# A nanobody against a 4Fe-4S dicluster domain-containing protein

Target protein: MASKYSFIIKVDEEKCKGCGLCIGFCPQGVLVISPRRNSKGYHPVEARFQEKCTGCLNCITICPDVAITIYRKISLDREKVKV

Starting nanobody, numbered sequentially rather than by an antibody scheme: EVQLQESGGGLVQAGGSLRLSCAASGRTSSILLMGWFRQAPGKEREFVAEIDWRYDNTYYADSVKGRFTISRDNAKNTVYLQMNSLKPEDTAVYYCAARTYGYYTYNYWGQGTQVTVSS

All structures and binding outcomes here come from computation, not measurement.

## CDR3 and the target loop around Cys19

The first variant changes the binder's Thr58 to Asp, Arg99 to Val and Tyr104 to Arg. Thr58 has no stable contact, Arg99 hydrogen-bonds to the target's Gly18 backbone, and Tyr104 lies against target Lys17 and Cys19 while hydrogen-bonding to Asp65. The prediction is a large regression from the starting design, our baseline. No reliable pose emerges, perhaps partly because valine's side chain cannot donate a hydrogen bond.

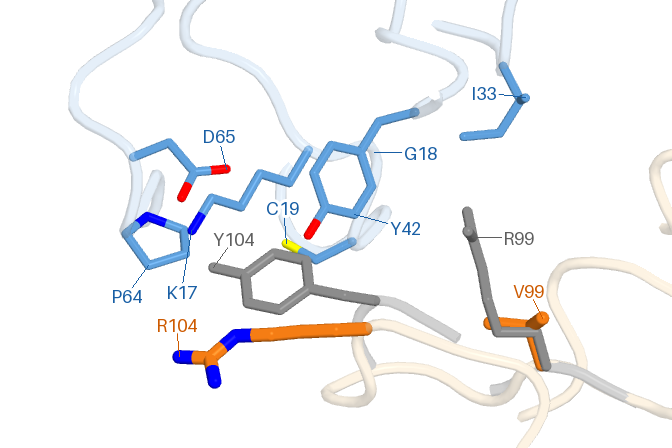
Tyr104 to Arg and Arg99 to Val, overlaid on the baseline pose near target Lys17, Gly18 and Asp65, with old side chains gray, new ones orange and target residues blue. Here and below, any dashes link polar atoms that lie close in one sampled model; some don't hold up in repeat predictions, and the text doesn't count them.

Next come Glu50 to Asp, Thr100 to Val and Tyr104 to Phe. Glu50 and Thr100 only graze target His43 and Cys19, respectively. If tested, this variant should come out far behind the baseline. Phenylalanine lacks the hydroxyl that reaches target Asp65, but without a dependable pose the cause stays open.

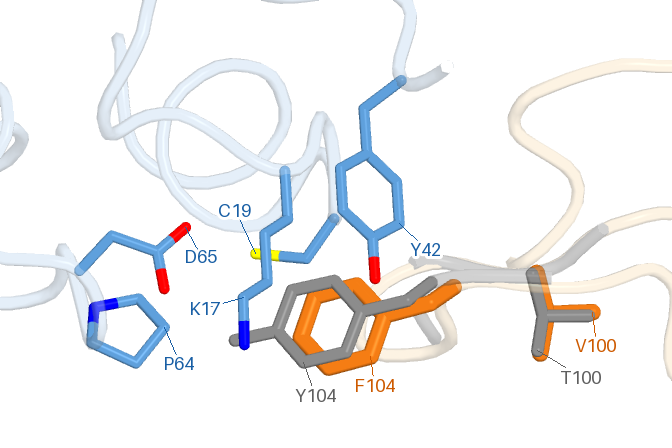
Tyr104 to Phe and Thr100 to Val beside target Lys17, Cys19 and Asp65.

Tyr101 to Phe is paired with Tyr104 to Lys. Tyr101 covers the target's Gly20, Ile23 and Gly24. Predicted affinity declines sharply, and the binder's placement becomes uncertain. Losing the Tyr101 hydroxyl or bringing a positive charge near target Lys17 could be responsible.

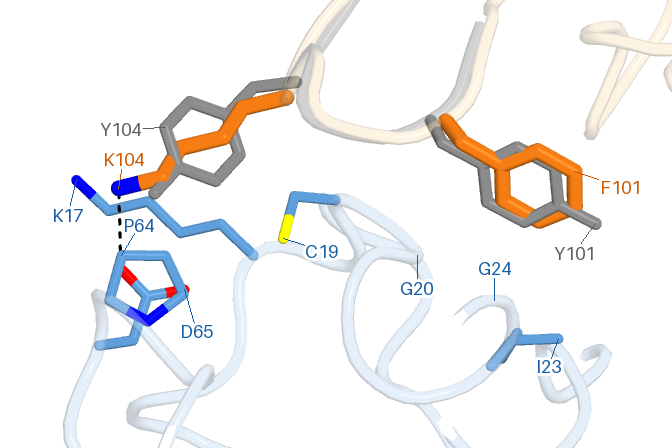
Tyr104 to Lys and Tyr101 to Phe near target Lys17, Gly20 and Ile23.

Another variant combines Asn57 to Tyr with Tyr104 to Ile. Asn57, in CDR2, only brushes target Ile33 and Arg48. The pair is predicted to favor binding and becomes the baseline. Tyr57 rests on target Ile33, Ser34 and Pro35, while Ile104 meets Lys17, Cys19 and Tyr42. Added packing at either site may outweigh the lost hydrogen bond to target Asp65.

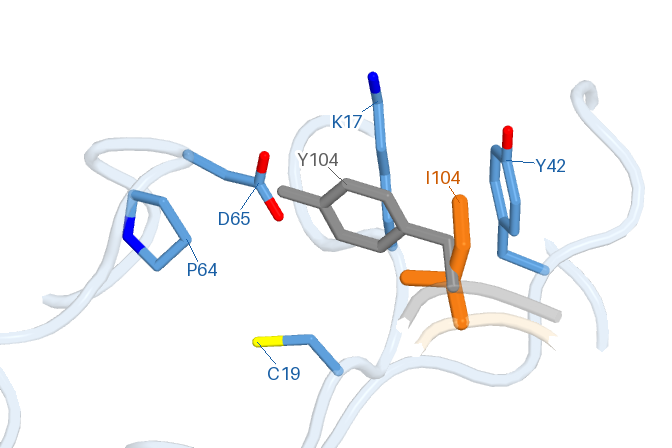
Tyr104 to Ile among target Lys17, Cys19 and Tyr42.

## The surface around target Ile33 and His43

Leu33 to Tyr and Arg54 to Pro accompany a reversal, Tyr57 to Asn. Leu33 lightly touches target Ile33, and Arg54 skims Ile23 and Gly29. The modelled result is a major step back, with no trustworthy pose. Asparagine presumably surrenders the packing of Tyr57, but the starting design manages with it, so the added bulk at 33 or proline's rigidity is also suspect.

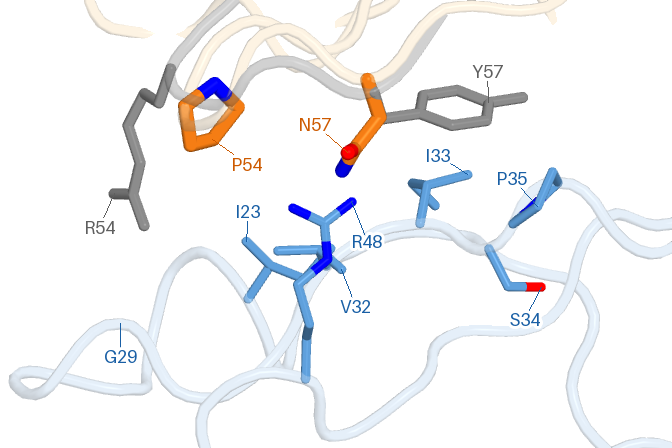
Tyr57 to Asn and Arg54 to Pro, overlaid on the baseline pose near target Gly29, Ile33 and Pro35.

The next substitutions are Leu33 to Trp, Tyr57 to Thr and Arg99 to Asp, involving the contacts with target Ile33, Pro35 and Gly18. This variant is expected to trail the baseline badly, and its binding mode is unresolved. Tryptophan may crowd the interface, threonine offers less packing surface, and aspartate cannot replace arginine as a hydrogen-bond donor.

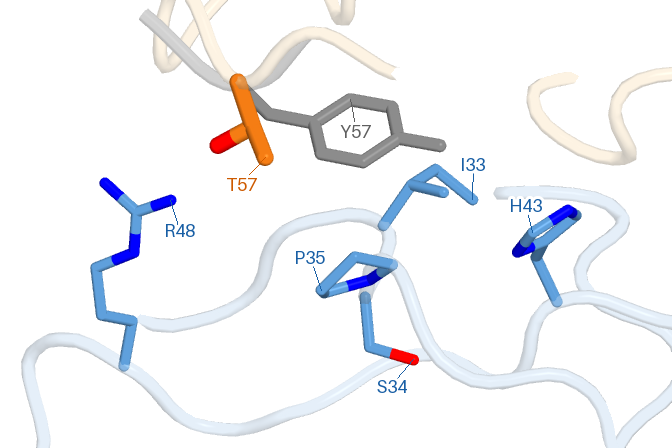
Tyr57 to Thr, overlaid on the baseline pose beside target Ile33, Ser34 and Pro35.

Glu50 to Lys, Thr100 to Arg and Tyr101 to Lys alter two marginal contacts and the ring covering target Gly20 and Ile23. Computed affinity falls steeply, leaving no credible pose. Flexible, charged lysine is probably a poor replacement for that ring, though the other new positive charges may contribute.

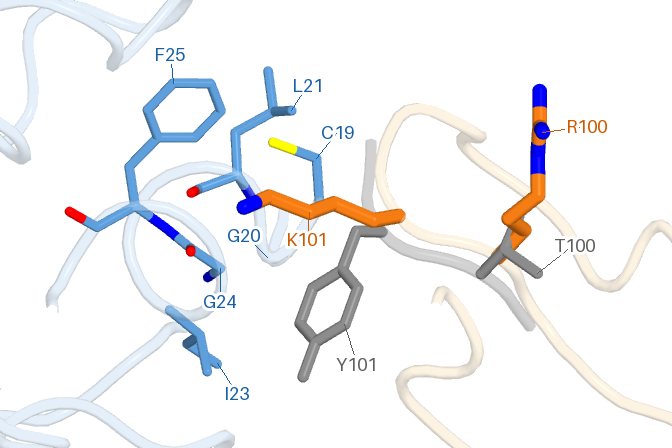
Tyr101 to Lys and Thr100 to Arg, overlaid on the baseline pose near target Cys19, Gly20 and Ile23.

Glu50 to Arg and Tyr59 to Arg both act near target His43, which Glu50 grazes and Tyr59 leans on. Together they strongly disfavor binding in the prediction. No pose is convincing, but repulsion from the target's nearby Arg37 is a plausible cause.

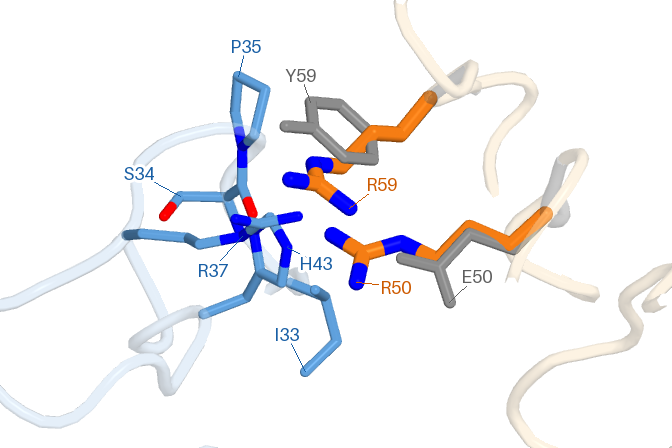
Tyr59 to Arg and Glu50 to Arg, overlaid on the baseline pose near target Arg37 and His43.

Leu32 to Met changes a single CDR1 residue that sits against target Ile23 and Ile33. The prediction is a regression, and Leu32 stays. Methionine keeps target Ile33 but trades Ile23 for Cys19 and Gly20, while the binder's Tyr55 loses its hydrogen bond to the target's Gly29 backbone. Branched leucine may simply fit this hydrophobic spot better.

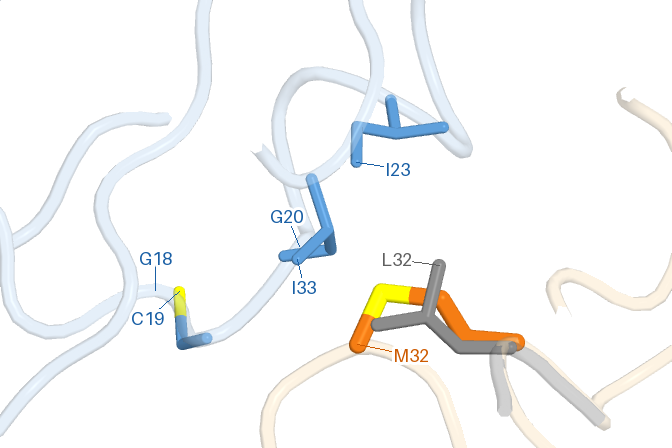
Leu32 to Met among target Cys19, Gly20, Ile23 and Ile33.

Tyr59 to Ser, also made alone, removes the ring resting on target His43. In a test it should come out ahead, and it becomes the baseline. Serine makes no lasting contact, but the binder's Asp56 gains a salt bridge with target Arg48. Leu32 loses target Ile23, and the Tyr55 bond to target Gly29 disappears, so neither loss alone is likely to explain the previous result. The smaller side chain may let CDR2 settle differently.

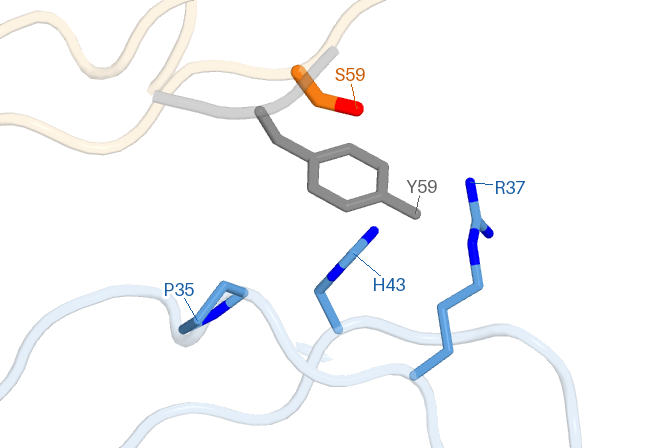
Tyr59 to Ser near target Pro35, Arg37 and His43.

## The aromatic and polar contacts of CDR2 and CDR3

Arg54 to Asn, Tyr55 to Phe and Tyr103 to Arg are made together. Arg54 now has no consistent partner, Tyr55 lies on target Val32 and Phe49, and Tyr103 brushes Gly18 and Cys19. Predicted affinity improves, and all three are carried forward. Phe55 adds packing against target Arg48, while Asn54 and Arg103 remain peripheral. A nonpolar ring may suit this patch once the hydroxyl has lost its partner, although its contribution is not isolated.

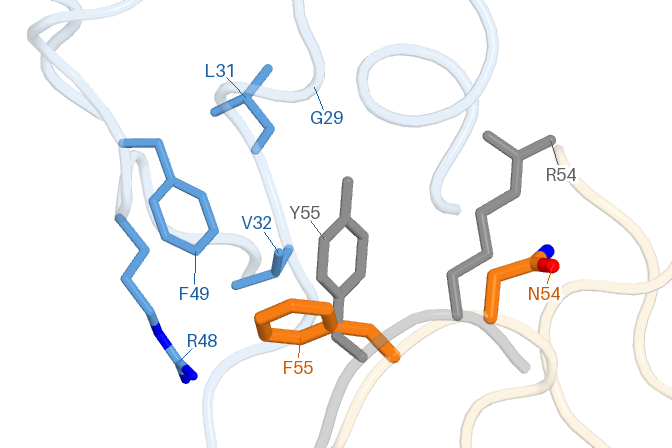
Tyr55 to Phe and Arg54 to Asn near target Val32, Arg48 and Phe49.

Phe55 to Tyr and Ile104 to Tyr restore earlier residues, alongside Tyr57 to Pro. By now Tyr57 contacts target Ile33, Pro35 and His43, and hydrogen-bonds to the last. The combination is predicted to disfavor binding heavily and yields no settled pose. Both restored tyrosines work in the starting model, so proline, which restricts the backbone and has little reach, is the likeliest cause.

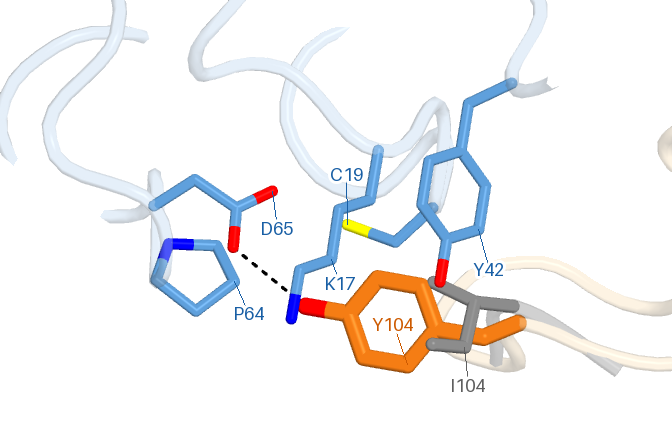
Ile104 to Tyr beside target Lys17, Cys19 and Tyr42.

Asp52 to Trp replaces a small residue in only glancing contact with target Ile33. The computed outcome is a severe regression, without a reliable pose. The large indole may not fit, or aspartate may help shape CDR2. A residue with little direct contact can still matter.

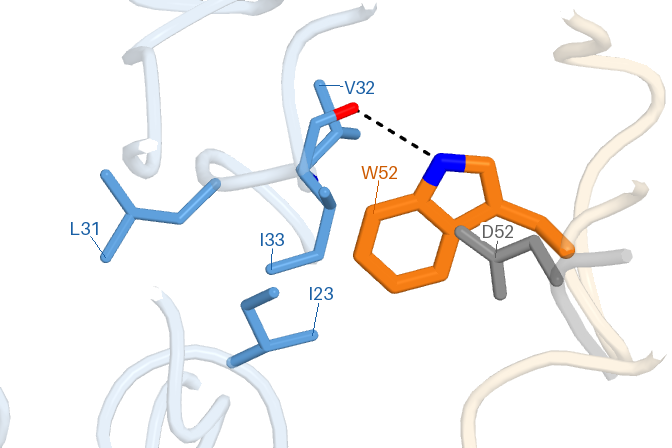
Asp52 to Trp near target Ile23, Val32 and Ile33.

Arg99 to Tyr, Arg103 to Tyr and Ile104 to Tyr all fall where CDR3 meets target Lys17, Gly18 and Cys19. This variant should finish well behind the baseline, and its placement is unclear. Since the last two substitutions restore starting residues, suspicion falls on Tyr99, whose rigid ring may be unable to preserve the bond to target Gly18.

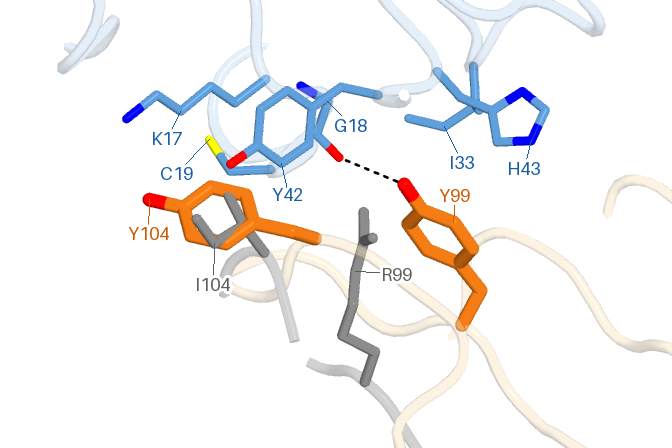
Ile104 to Tyr and Arg99 to Tyr near target Lys17, Gly18 and Tyr42.

Tyr101 to Asp singles out the ring over target Gly20, Ile23 and Gly24. Modelled affinity drops greatly, and no dependable pose remains. Glycines leave the target backbone open to a flat ring, whereas a short carboxylate probably covers little of it and is costly to bury.

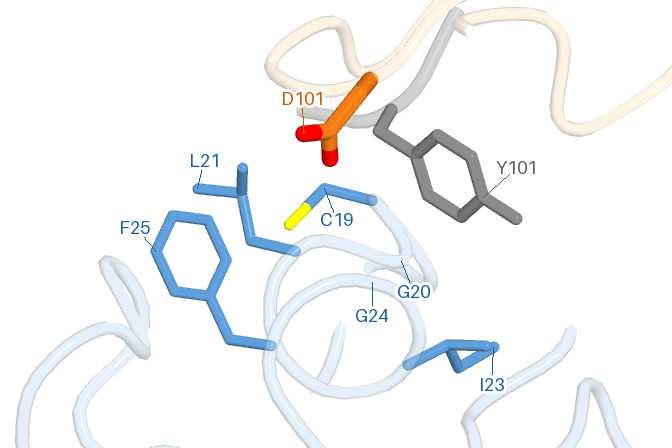
Tyr101 to Asp, overlaid on the baseline pose beside target Gly20, Ile23 and Gly24.

Phe55 to Leu, Tyr57 to Met and Tyr101 to Phe alter the packing on target Phe49, Pro35 and Ile23, respectively. They are predicted to work strongly against binding, with the pose left in doubt. Leucine may cover its patch less well. Phe101 again appears in a poor variant, hinting at a role for the hydroxyl, though that substitution is never made alone.

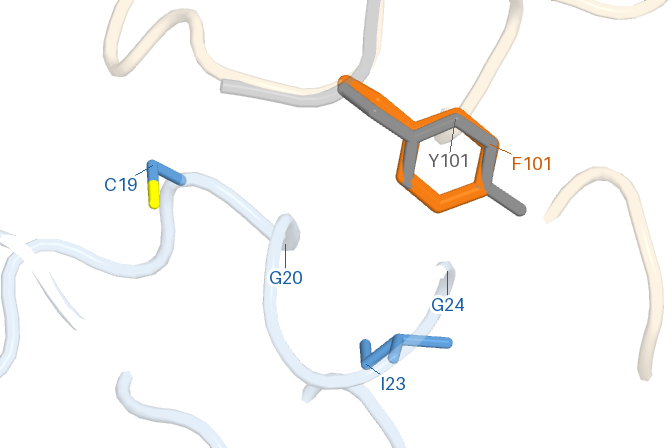
Tyr101 to Phe beside target Gly20, Ile23 and Gly24.

Asp56 to Glu lengthens the salt-bridge partner of target Arg48, and Gly102 to Ser alters a residue joined to target Cys19 by a backbone-to-backbone hydrogen bond. The prediction is a large setback with no well-defined pose. Either polar contact may depend on exact geometry, and the close backbone approach may leave no room for serine.

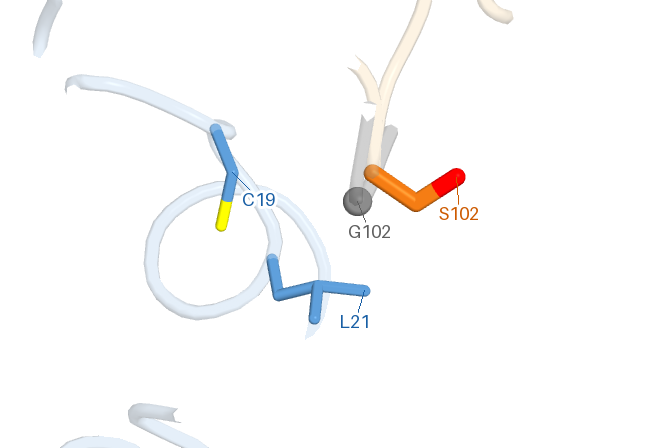
Gly102 to Ser near target Cys19 and Leu21.

Tyr57 to Met, Arg99 to Lys and Ile104 to Glu revisit the contacts with target Pro35, Gly18 and Lys17. If tested, this variant should outperform the baseline, and it is kept. Met57 retains packing on target Ile33, Pro35 and His43, and Lys99 preserves the Gly18 bond. Glu104 lies against target Lys17, whose charge may offset repulsion from nearby Asp65.

Elsewhere, the binder's Glu50 gains a salt bridge to target Arg37 and a hydrogen bond to His43, and Leu32 reaches target Gly20. Phe55 loses its contact with target Arg48, and Tyr101 with Gly24. The gain may come from this wider adjustment and cannot be assigned to one substitution.

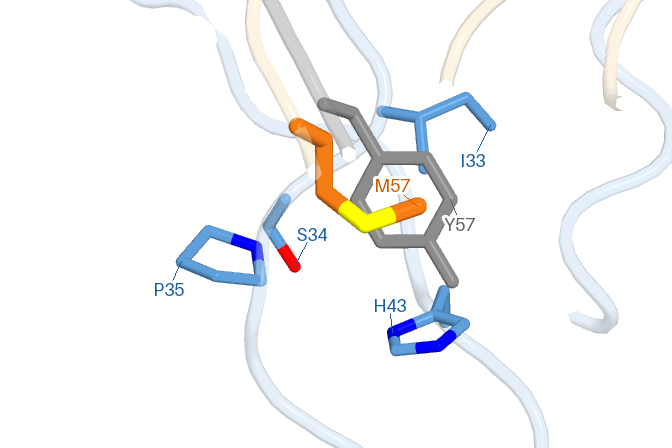
Tyr57 to Met beside target Ile33, Pro35 and His43.

## What the target asks of a binder

This last variant is the best overall, with a confidently modelled interface and far better predicted binding than the start.

Final sequence: EVQLQESGGGLVQAGGSLRLSCAASGRTSSILLMGWFRQAPGKEREFVAEIDWNFDMTSYADSVKGRFTISRDNAKNTVYLQMNSLKPEDTAVYYCAAKTYGRETYNYWGQGTQVTVSS

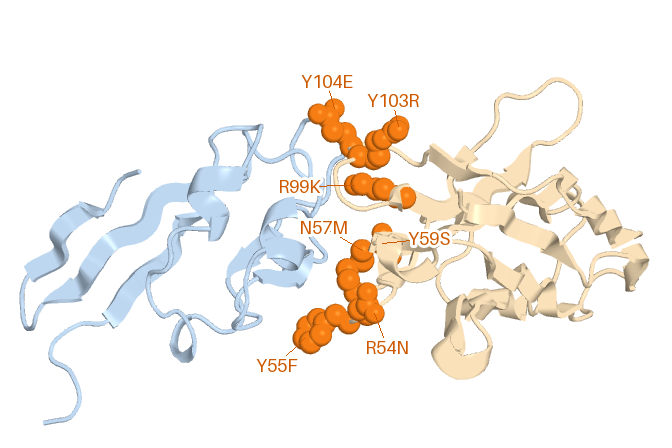
The final complex, with the target pale blue, the binder pale orange and side chains that differ from the start as orange spheres.

In CDR3, the predictions favor a long, positively charged donor at 99 for the target's Gly18 backbone, tyrosine at 101 over Gly20 and Ile23, and glycine at 102 against Cys19. Position 104 is more permissive, accepting tyrosine, isoleucine or glutamate beside target Lys17.

In the other loops, they favor leucine at 32 against target Ile33, an aromatic ring at 55 on Val32 and Phe49, and tyrosine or methionine at 57 across Ile33 and Pro35. Acidic Glu50 and Asp56 complement target Arg37 and Arg48, and small serine is preferred to tyrosine at 59.

The clearest substitutions to avoid, each modelled alone, are Asp52 to Trp, Tyr101 to Asp and, less severely, Leu32 to Met. Positive charge at 50 or 104, large rings at 33 and proline in CDR2 also look unfavorable, although that evidence comes only from combined substitutions.